# A helical minibinder against a DUF302 domain

This site on a DUF302 domain-containing protein from the Terrabacteria group posed a problem of mixed chemistry. Small nonpolar residues, alanine and proline, lay along a helix among charged and polar side chains. A binder had to cover the former while compensating the latter for any water it displaced.

Target sequence: MSEPHATDNLCLVEGHLPVDETVRRLKSALEARSIPVFATFDHAQNAEEVGLDLRPTTVVVFGAPQVGTALMQANQRVSIELPLRLSVWEDEAGRTWLAFPRMSALAARYDLGNLPAIPKMQALLESLAAEAAGSR

Starting minibinder, 89 residues: SRAVREIIAEVERFLAAADAVEDVFKSFDNLFDVVFDFFDANPGLDFDKLMEIIYESFAAYHEGRGDERDLLKTLTRRFIALFQEIEAQ

Here is the predicted structure of the unmutated complex.
């Protein structure tokens, strides 16, 4: 099976820790930056509750209104993509992956133009993913 | 421009301090604050090269090319080069 394609609408990062630890580190990195976590979706637990199996898969939804508002002022349709989120899962080989939106692709899709919020959000997502992924 | 020379000097201080910083991820936040403040003050600048530097540098880091301190140095060097290019325009 080929790895997920990193040039689509998603950026993809291999993590070096189990999913639960990666999520804990992500929440700590968000807290350190005073960024609220709006929701956590434990999809594997949700699957178990309906009698289905799913390897660990967790989505953390977070963000600040100031950044999101700048995007929506440019095009309200982008609201369907907000707040930002990071997905963390374990693949069939036991490797951990983190995924987050590719902000350049999102900006192009919604015709957001040259907004400083776009590179700021990309830098934030990259930093959070790197911190949560751990080091070898 | 004087503003561009000042940002280059400020970013160079991140490079000079990189081996000694205790909290590398805090240094990323501080570096990005400096760079983005400059772009906020200069809204006519194109973000494409800035986005490319960020994406490519983190991609190399995630592929195992150096640790987070090496990433800080790479980002810093590439931002300096970008600002030097802007100055030459």
């Amino acid at each position: 099976m080929s790895e997920p394609h990193a040039t689509d609408n998603l950026c993809l990062v291999e993590g070096h820790l189990p999913v639960d630890e990666t999520v804990r580190r992500l929440k700590s990195a968000l807290e350190a930056r005073s960024i609220p976590v709006f929701a956590t979706f434990d999809h594997a637990q949700n699957a178990e509750e309906v009698g289905l199996d799913l390897r660990p898969t967790t989505v953390v939804v977070f963000g600040a209104p100031q950044v999101g508002t700048a995007l929506m002022q440019a095009n309200q349709r982008v609201s369907i993509e907000l707040p930002l989120r990071l997905s963390v899962w374990e693949d069939e080989a036991g490797r951990t992956w983190l995924a987050f939106p590719r902000m350049s692709a999102l900006a192009a899709r919604y015709d957001l133009g040259n907004l400083p919020a776009i590179p700021k959000m990309q830098a934030l997502l990259e930093s959070l993913a790197a911190e949560a992924a751990g080091s070898r | 421009s004087r503003a561009v020379r000042e940002i280059i000097a400020e970013v160079e201080r991140f490079l000079a301090a990189a081996d000694a910083v205790e909290d590398v991820f805090k240094s990323f936040d501080n570096l990005f604050d400096v760079v983005f403040d400059f772009f906020d003050a200069n809204p006519g600048l194109d973000f494409d090269k800035l986005m490319e530097i960020i994406y490519e540098s983190f991609a190399a880091y995630h592929e195992g090319r150096g640790d987070e301190r090496d990433l800080l140095k790479t980002l810093t060097r590439r931002f300096i080069a970008l600002f030097q290019e802007i100055e030459a325009q």

The binder's second and third helices lay across target Pro119, Ala123 and Ala130, while the loop between them reached target Asn114. Nothing here was measured: all structures and binding outcomes were computational predictions. A script chose replacements in the binder, and each candidate was built from and compared with the incumbent, the best design so far. Residues below belong to the binder unless marked as the target's.

## The start of helix 3 and the central face

Carrying Phe47→Thr, the first candidate was predicted to be a stronger binder than the starting design. At the start of helix 3, phenylalanine had rested against target Asn114, Leu115, Pro116 and Pro119. Threonine gave up the leucine contact but added hydrogen bonds to the asparagine, suggesting that a small polar group suited this loop. Ile54 also gained contact with target Pro119 and Gln122, and His62 a hydrogen bond to target Glu126. This became the incumbent.

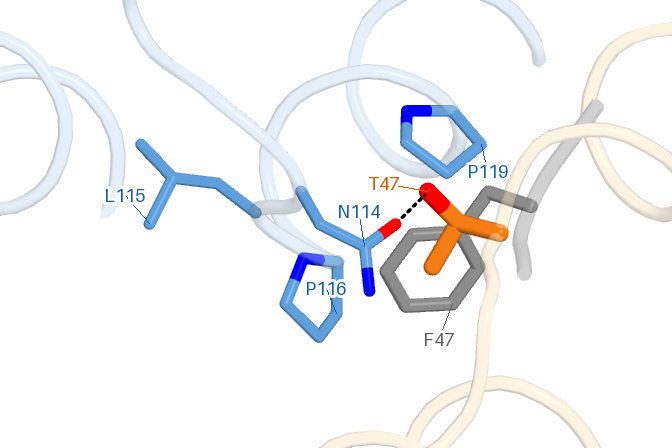
Phe47→Thr, with the old side chain gray, the new one orange, and target Asn114, Leu115, Pro116 and Pro119 blue. Each close-up shows one of several predicted models, with close polar atoms joined by dashes; some don't hold up in repeat predictions, and the text doesn't count them.

Following Phe25→Lys, Phe32→Ile and Met51→Glu, the binder was expected to bind more weakly. On helix 2, Lys25 lost target Ala130, while Ile32 still met target Ala123. Met51 had nestled among target Met103, Ser104, Ile118, Pro119 and Gln122, but glutamate reached only the proline. Putting charges where nonpolar side chains had packed was a plausible cause, though the effects could not be separated.

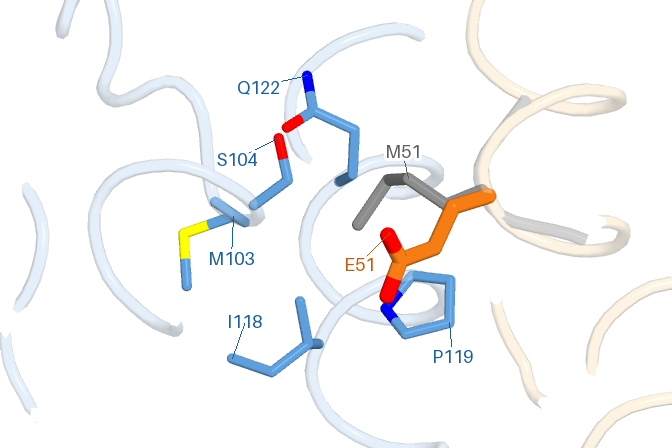
Met51→Glu beside target Met103, Ser104, Ile118, Pro119 and Gln122.

Modelled next were Leu45→Gln, Thr47→Ile and Phe58→Gln, which appeared to impair binding greatly. Positions 45 and 47 lost their hydrogen bonds to target Asn114. Phe58 had covered target Glu126 and Ser127, whereas Gln58, in a different binding pose, met target Pro119 and Gln122. Disturbing both ends of the interface may have let the binder slip.

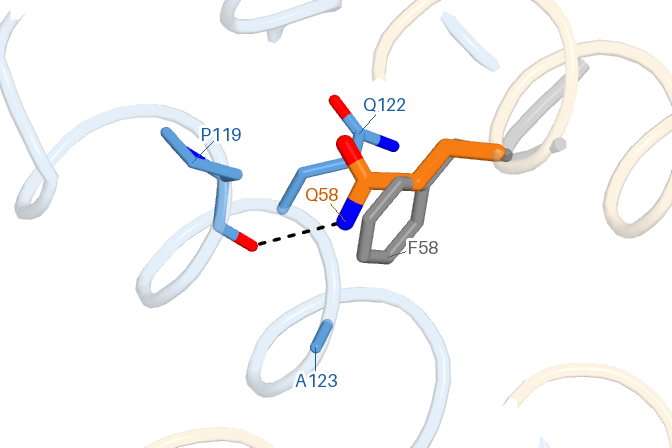
Phe58→Gln near target Pro119, Gln122 and Ala123, with the old binder laid onto the new pose.

## The outer helix and the far end of helix 3

With Arg2→Glu, predicted binding was about the same as the incumbent's. Neither side chain at this helix 1 position held a lasting contact with the target, which may explain the indifference to charge. The replacement was not kept.

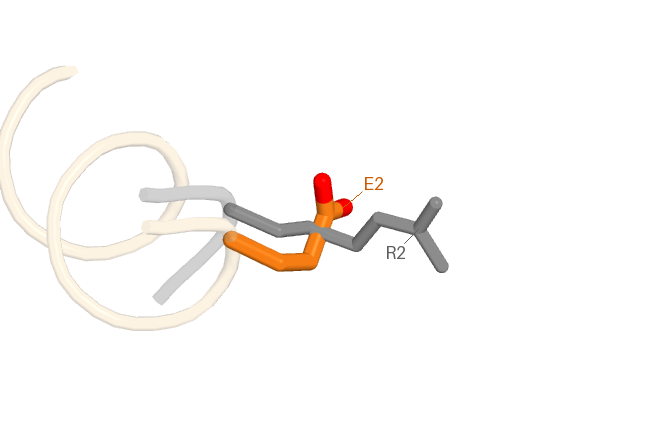
Arg2→Glu, with no target residue close enough to draw.

After Tyr61→Ser, the binder was computed to bind far more weakly. The ring had lain against target Ala130, and serine made no stable contact. The pose shifted, costing the backbone hydrogen bond from Leu45 to target Asn114, Thr47's contact with target Pro119 and Phe58's with target Ser127. The ring probably helped seat the whole helix.

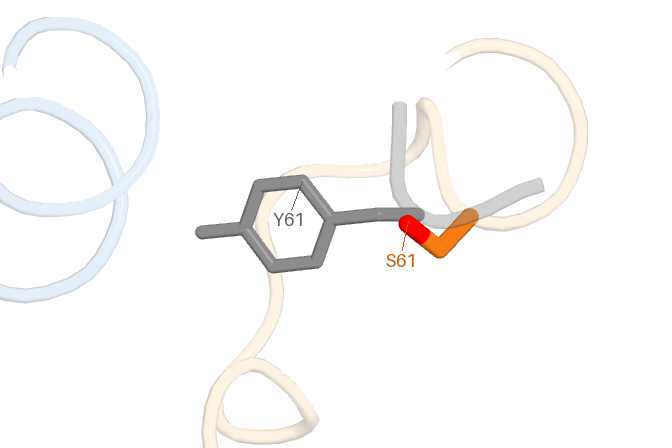
Tyr61→Ser, with the old binder laid onto the new pose and no target residue near enough to draw.

The model of Asp29→Gln, Pro43→Trp and His62→Asn pointed to impaired binding. Gln29 still touched target Arg33 but could not form a salt bridge. Asn62 kept target Val13 while losing target Ala130 and the hydrogen bond to target Glu126. In the loop, Trp43 gained target Leu115 and Pro116, apparently without offsetting those losses.

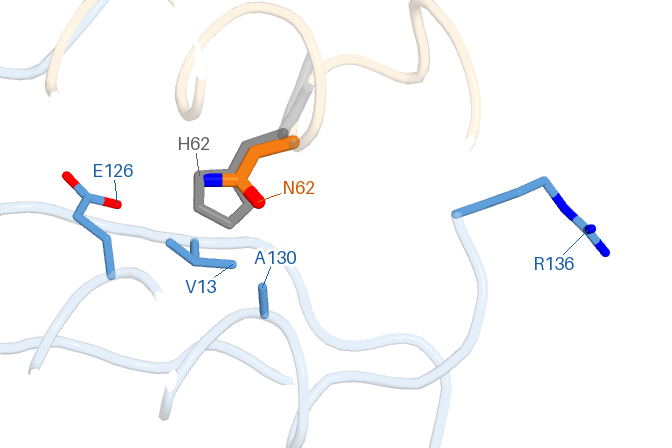
His62→Asn among target Val13, Glu126, Ala130 and Arg136.

## Along helix 3

Carrying Ile54→Arg, the candidate was predicted to be a far weaker binder than the incumbent. Isoleucine had sat centrally against target Pro119, Gln122 and Ala123. The variant could not be placed reliably, so its contacts were unknown, but a long, charged side chain probably fitted poorly in so enclosed a spot.

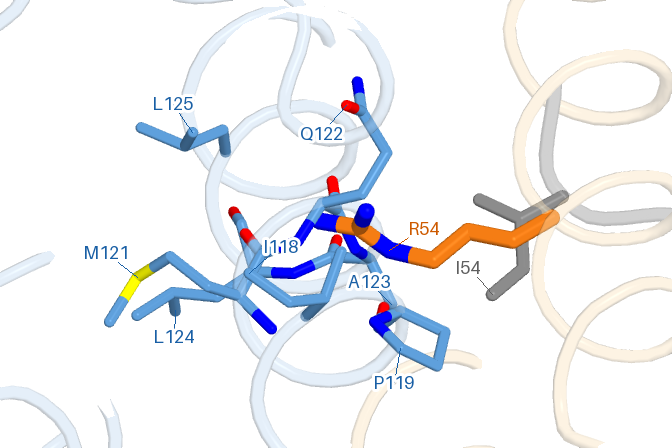
Ile54→Arg laid onto the earlier pose, near target Pro119, Gln122 and Ala123.

Following Tyr55→His, the binder was expected to bind about as strongly as before. Tyrosine had leaned on target Arg102 and hydrogen-bonded to target Ser104 and Gln122; histidine simply hydrogen-bonded to the arginine. The larger ring therefore seemed dispensable, although the incumbent retained it.

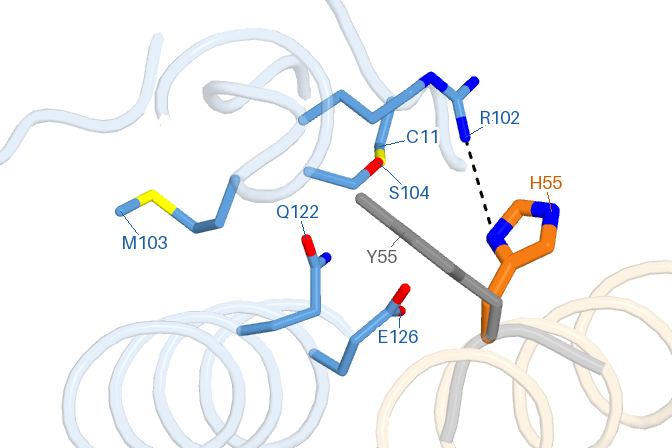
Tyr55→His beside target Arg102, Ser104 and Gln122.

Modelled together, Phe25→Tyr, Phe58→Lys and His62→Tyr appeared to impair binding severely. The original residues had covered the target helix at Glu126, Ser127, Ala130 and Glu131. No dependable pose emerged, leaving the cause open, though trading the Phe58 ring for a charge was the sharpest chemical change.

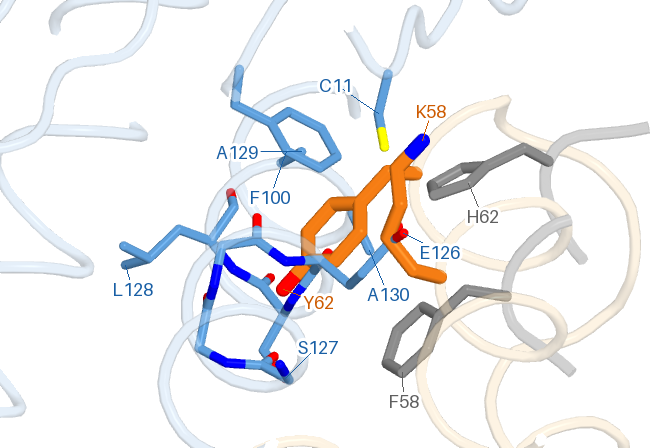
His62→Tyr and Phe58→Lys laid onto the earlier pose, near target Glu126, Ser127 and Ala130.

## The connecting loop and its flanking helices

With Phe32→Ser, Phe36→Gln and Thr47→His, the candidate was a weaker binder by prediction. Ser32 only grazed target Ala123, and Gln36 left that alanine while hydrogen-bonding to the backbone of target Pro119. His47 preserved threonine's contacts and added a bond to the backbone of target Leu115. Phe28 picked up target Ala123 and Ser127, but Ile54 and His62 lost their earlier gains. The new hydrogen bonds seemingly did not repay the lost packing.

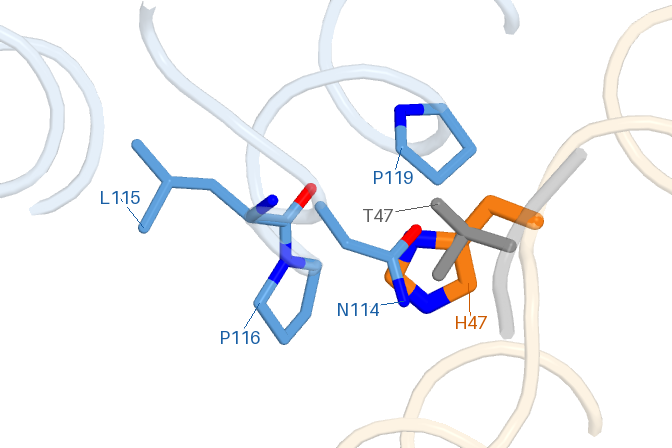
Thr47→His beside target Asn114, Leu115, Pro116 and Pro119.

After Leu45→Phe, Met51→Arg and Tyr55→Ile, computed binding was weaker. Position 45 lost its backbone hydrogen bond to target Asn114, and Thr47 its packing there. Arg51 retained only target Ser104, and Ile55 only target Gln122. Any of these thinner contacts could have contributed.

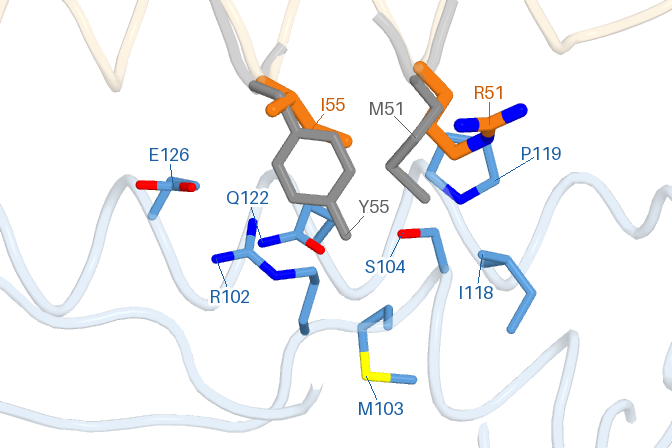
Tyr55→Ile and Met51→Arg near target Arg102, Ser104, Ile118 and Gln122.

Asp46→Ser was modelled alone and appeared to impair binding. This loop aspartate had merely brushed target Asn114, serine held no contact, and Ile54 lost target Gln122. Such small changes did not clearly explain the result.

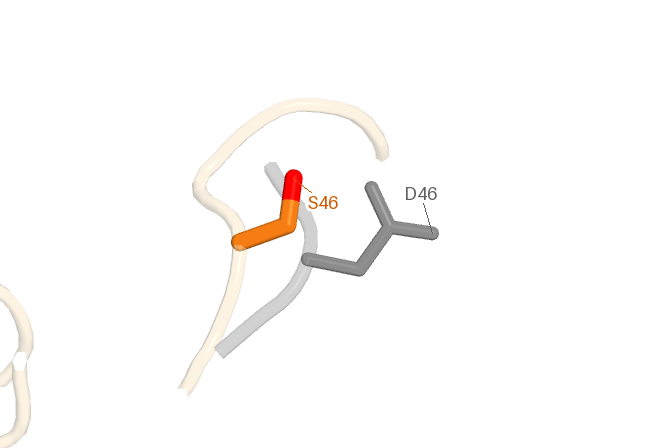
Asp46→Ser, with the old binder laid onto the new pose and no target residue within drawing range.

## The charged rim and the adjoining nonpolar patches

Carrying Tyr55→Glu, the binder was predicted to be stronger than the incumbent. Glutamate gave up tyrosine's hydrogen bonds, stayed against target Gln122 and formed a salt bridge with target Arg102. Since histidine's hydrogen bond to that arginine had brought no gain, the negative charge was the likely advantage. Glu55 joined Thr47 in the new incumbent.

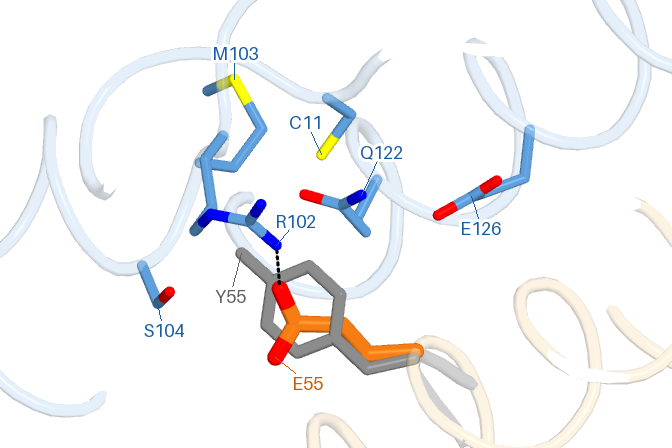
Tyr55→Glu beside target Arg102, Ser104 and Gln122.

Following Asp29→Trp, Phe36→Glu and Glu55→Trp, the binder was expected to bind much more weakly. The salt bridges to target Arg33 and Arg102 disappeared and the pose moved. Trp29, Phe32, Asp33 and Glu36 gathered around target Lys120, Trp55 took up the patch that Met51 had occupied, and Thr47 lost its backbone bond to target Asn114. New salt bridges to the lysine apparently could not compensate.

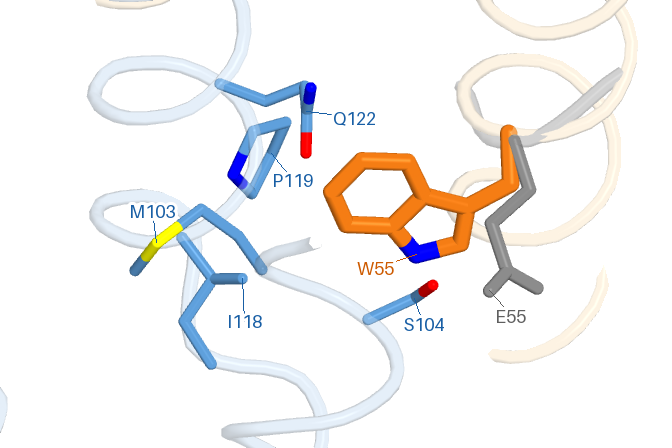
Glu55→Trp near target Met103, Ile118 and Pro119, with the old binder laid onto the new pose.

His62→Asn, now modelled by itself, appeared to leave binding essentially unaffected. Asparagine again lost target Ala130 and Glu126, but kept target Val13 and a backbone hydrogen bond to target Arg136. This cast suspicion on Gln29 or Trp43 in the earlier combination, although the incumbent had since changed. His62 stayed.

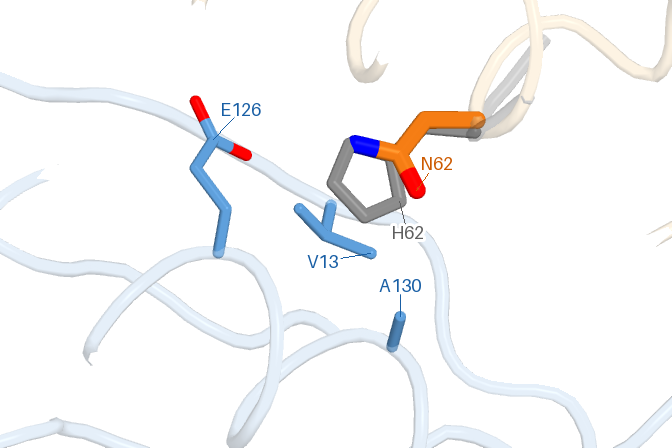
His62→Asn beside target Val13, Glu126 and Ala130.

With Phe25→Leu, the candidate was predicted to be the weaker binder. Leucine reached target Glu131 but no longer target Ala130, and Phe58 lost target Ser127. Nonpolar character alone seemed insufficient without the reach of the ring.

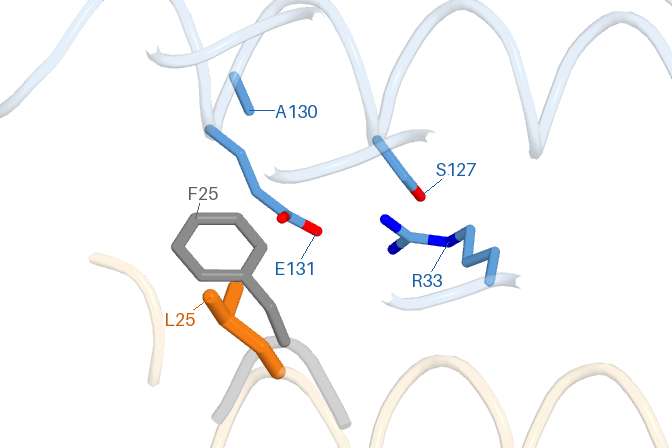
Phe25→Leu among target Arg33, Ser127, Ala130 and Glu131.

After Arg2→Glu, Phe28→Ile and Asp40→Glu, the binder was computed to bind more strongly. Glu2 remained away from the target, and Ile28, like phenylalanine, only skimmed target Ser127. Asp40 had paired with target Lys120 in the starting design but scarcely reached it in the incumbent. The longer glutamate made that salt bridge and lay against target Pro116. It was the likeliest contributor, though never tested alone, and all three replacements were carried forward.

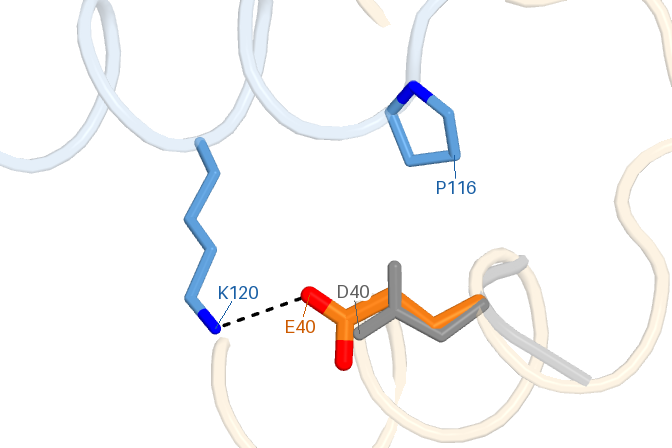
Asp40→Glu beside target Pro116 and Lys120.

The model of Met51→Trp indicated greatly impaired binding. Tryptophan touched the same target residues as methionine, and the only loss was between Thr47 and target Pro119. The contacts did not explain so large a drop, though the rigid ring may have crowded a space suited to a flexible chain.

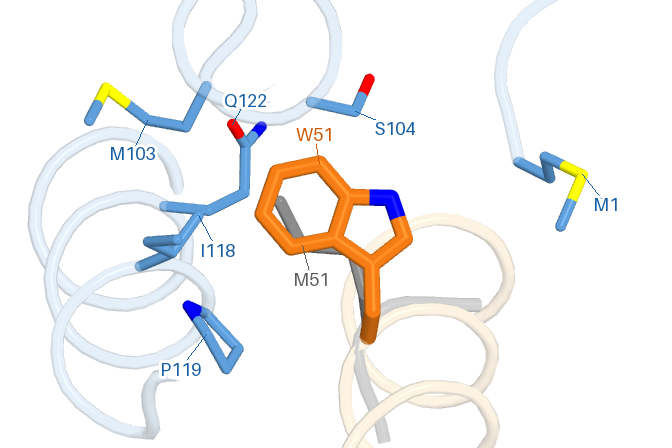
Met51→Trp among target Met103, Ser104, Ile118, Pro119 and Gln122.

## The whole interface

The best design combined Arg2→Glu, Phe28→Ile, Asp40→Glu, Phe47→Thr and Tyr55→Glu. It was predicted to bind far better than the start, with a confidently modelled interface.

Final sequence: SEAVREIIAEVERFLAAADAVEDVFKSIDNLFDVVFDFFEANPGLDTDKLMEIIEESFAAYHEGRGDERDLLKTLTRRFIALFQEIEAQ

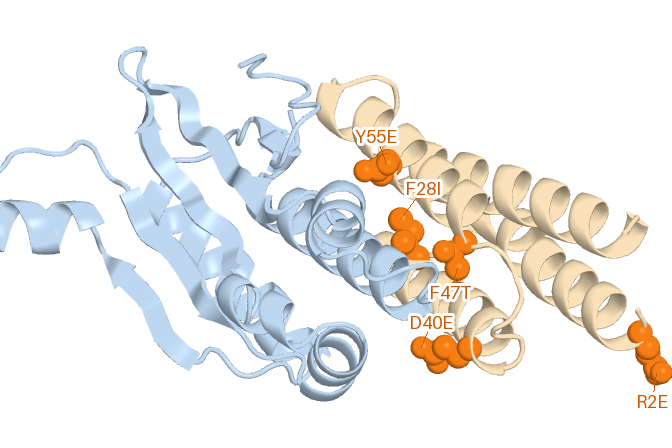
The final complex, with the target pale blue, the binder pale orange and side chains that differ from the start as orange spheres.

The predictions favored a nonpolar cover over the target helix: Ile54 at the center, Phe32 and Phe36 over target Ala123, Phe58 over target Ser127, Phe25 and Tyr61 over target Ala130, and flexible Met51 beside target Ile118. Single replacements supported the choices at 25, 51, 54 and 61, while the others rested on combinations.

Around that cover, they favored small, hydrogen-bonding Thr47 at target Asn114 and acids facing basic residues: Glu55 at target Arg102 and, less certainly, Glu40 at target Lys120 and Asp29 at target Arg33. Asp46 was worth keeping, whereas position 2 tolerated glutamate and position 62 asparagine. The changes to avoid, by these predictions, were charges in the nonpolar center, smaller side chains in place of the covering rings, and a bulky ring at position 51.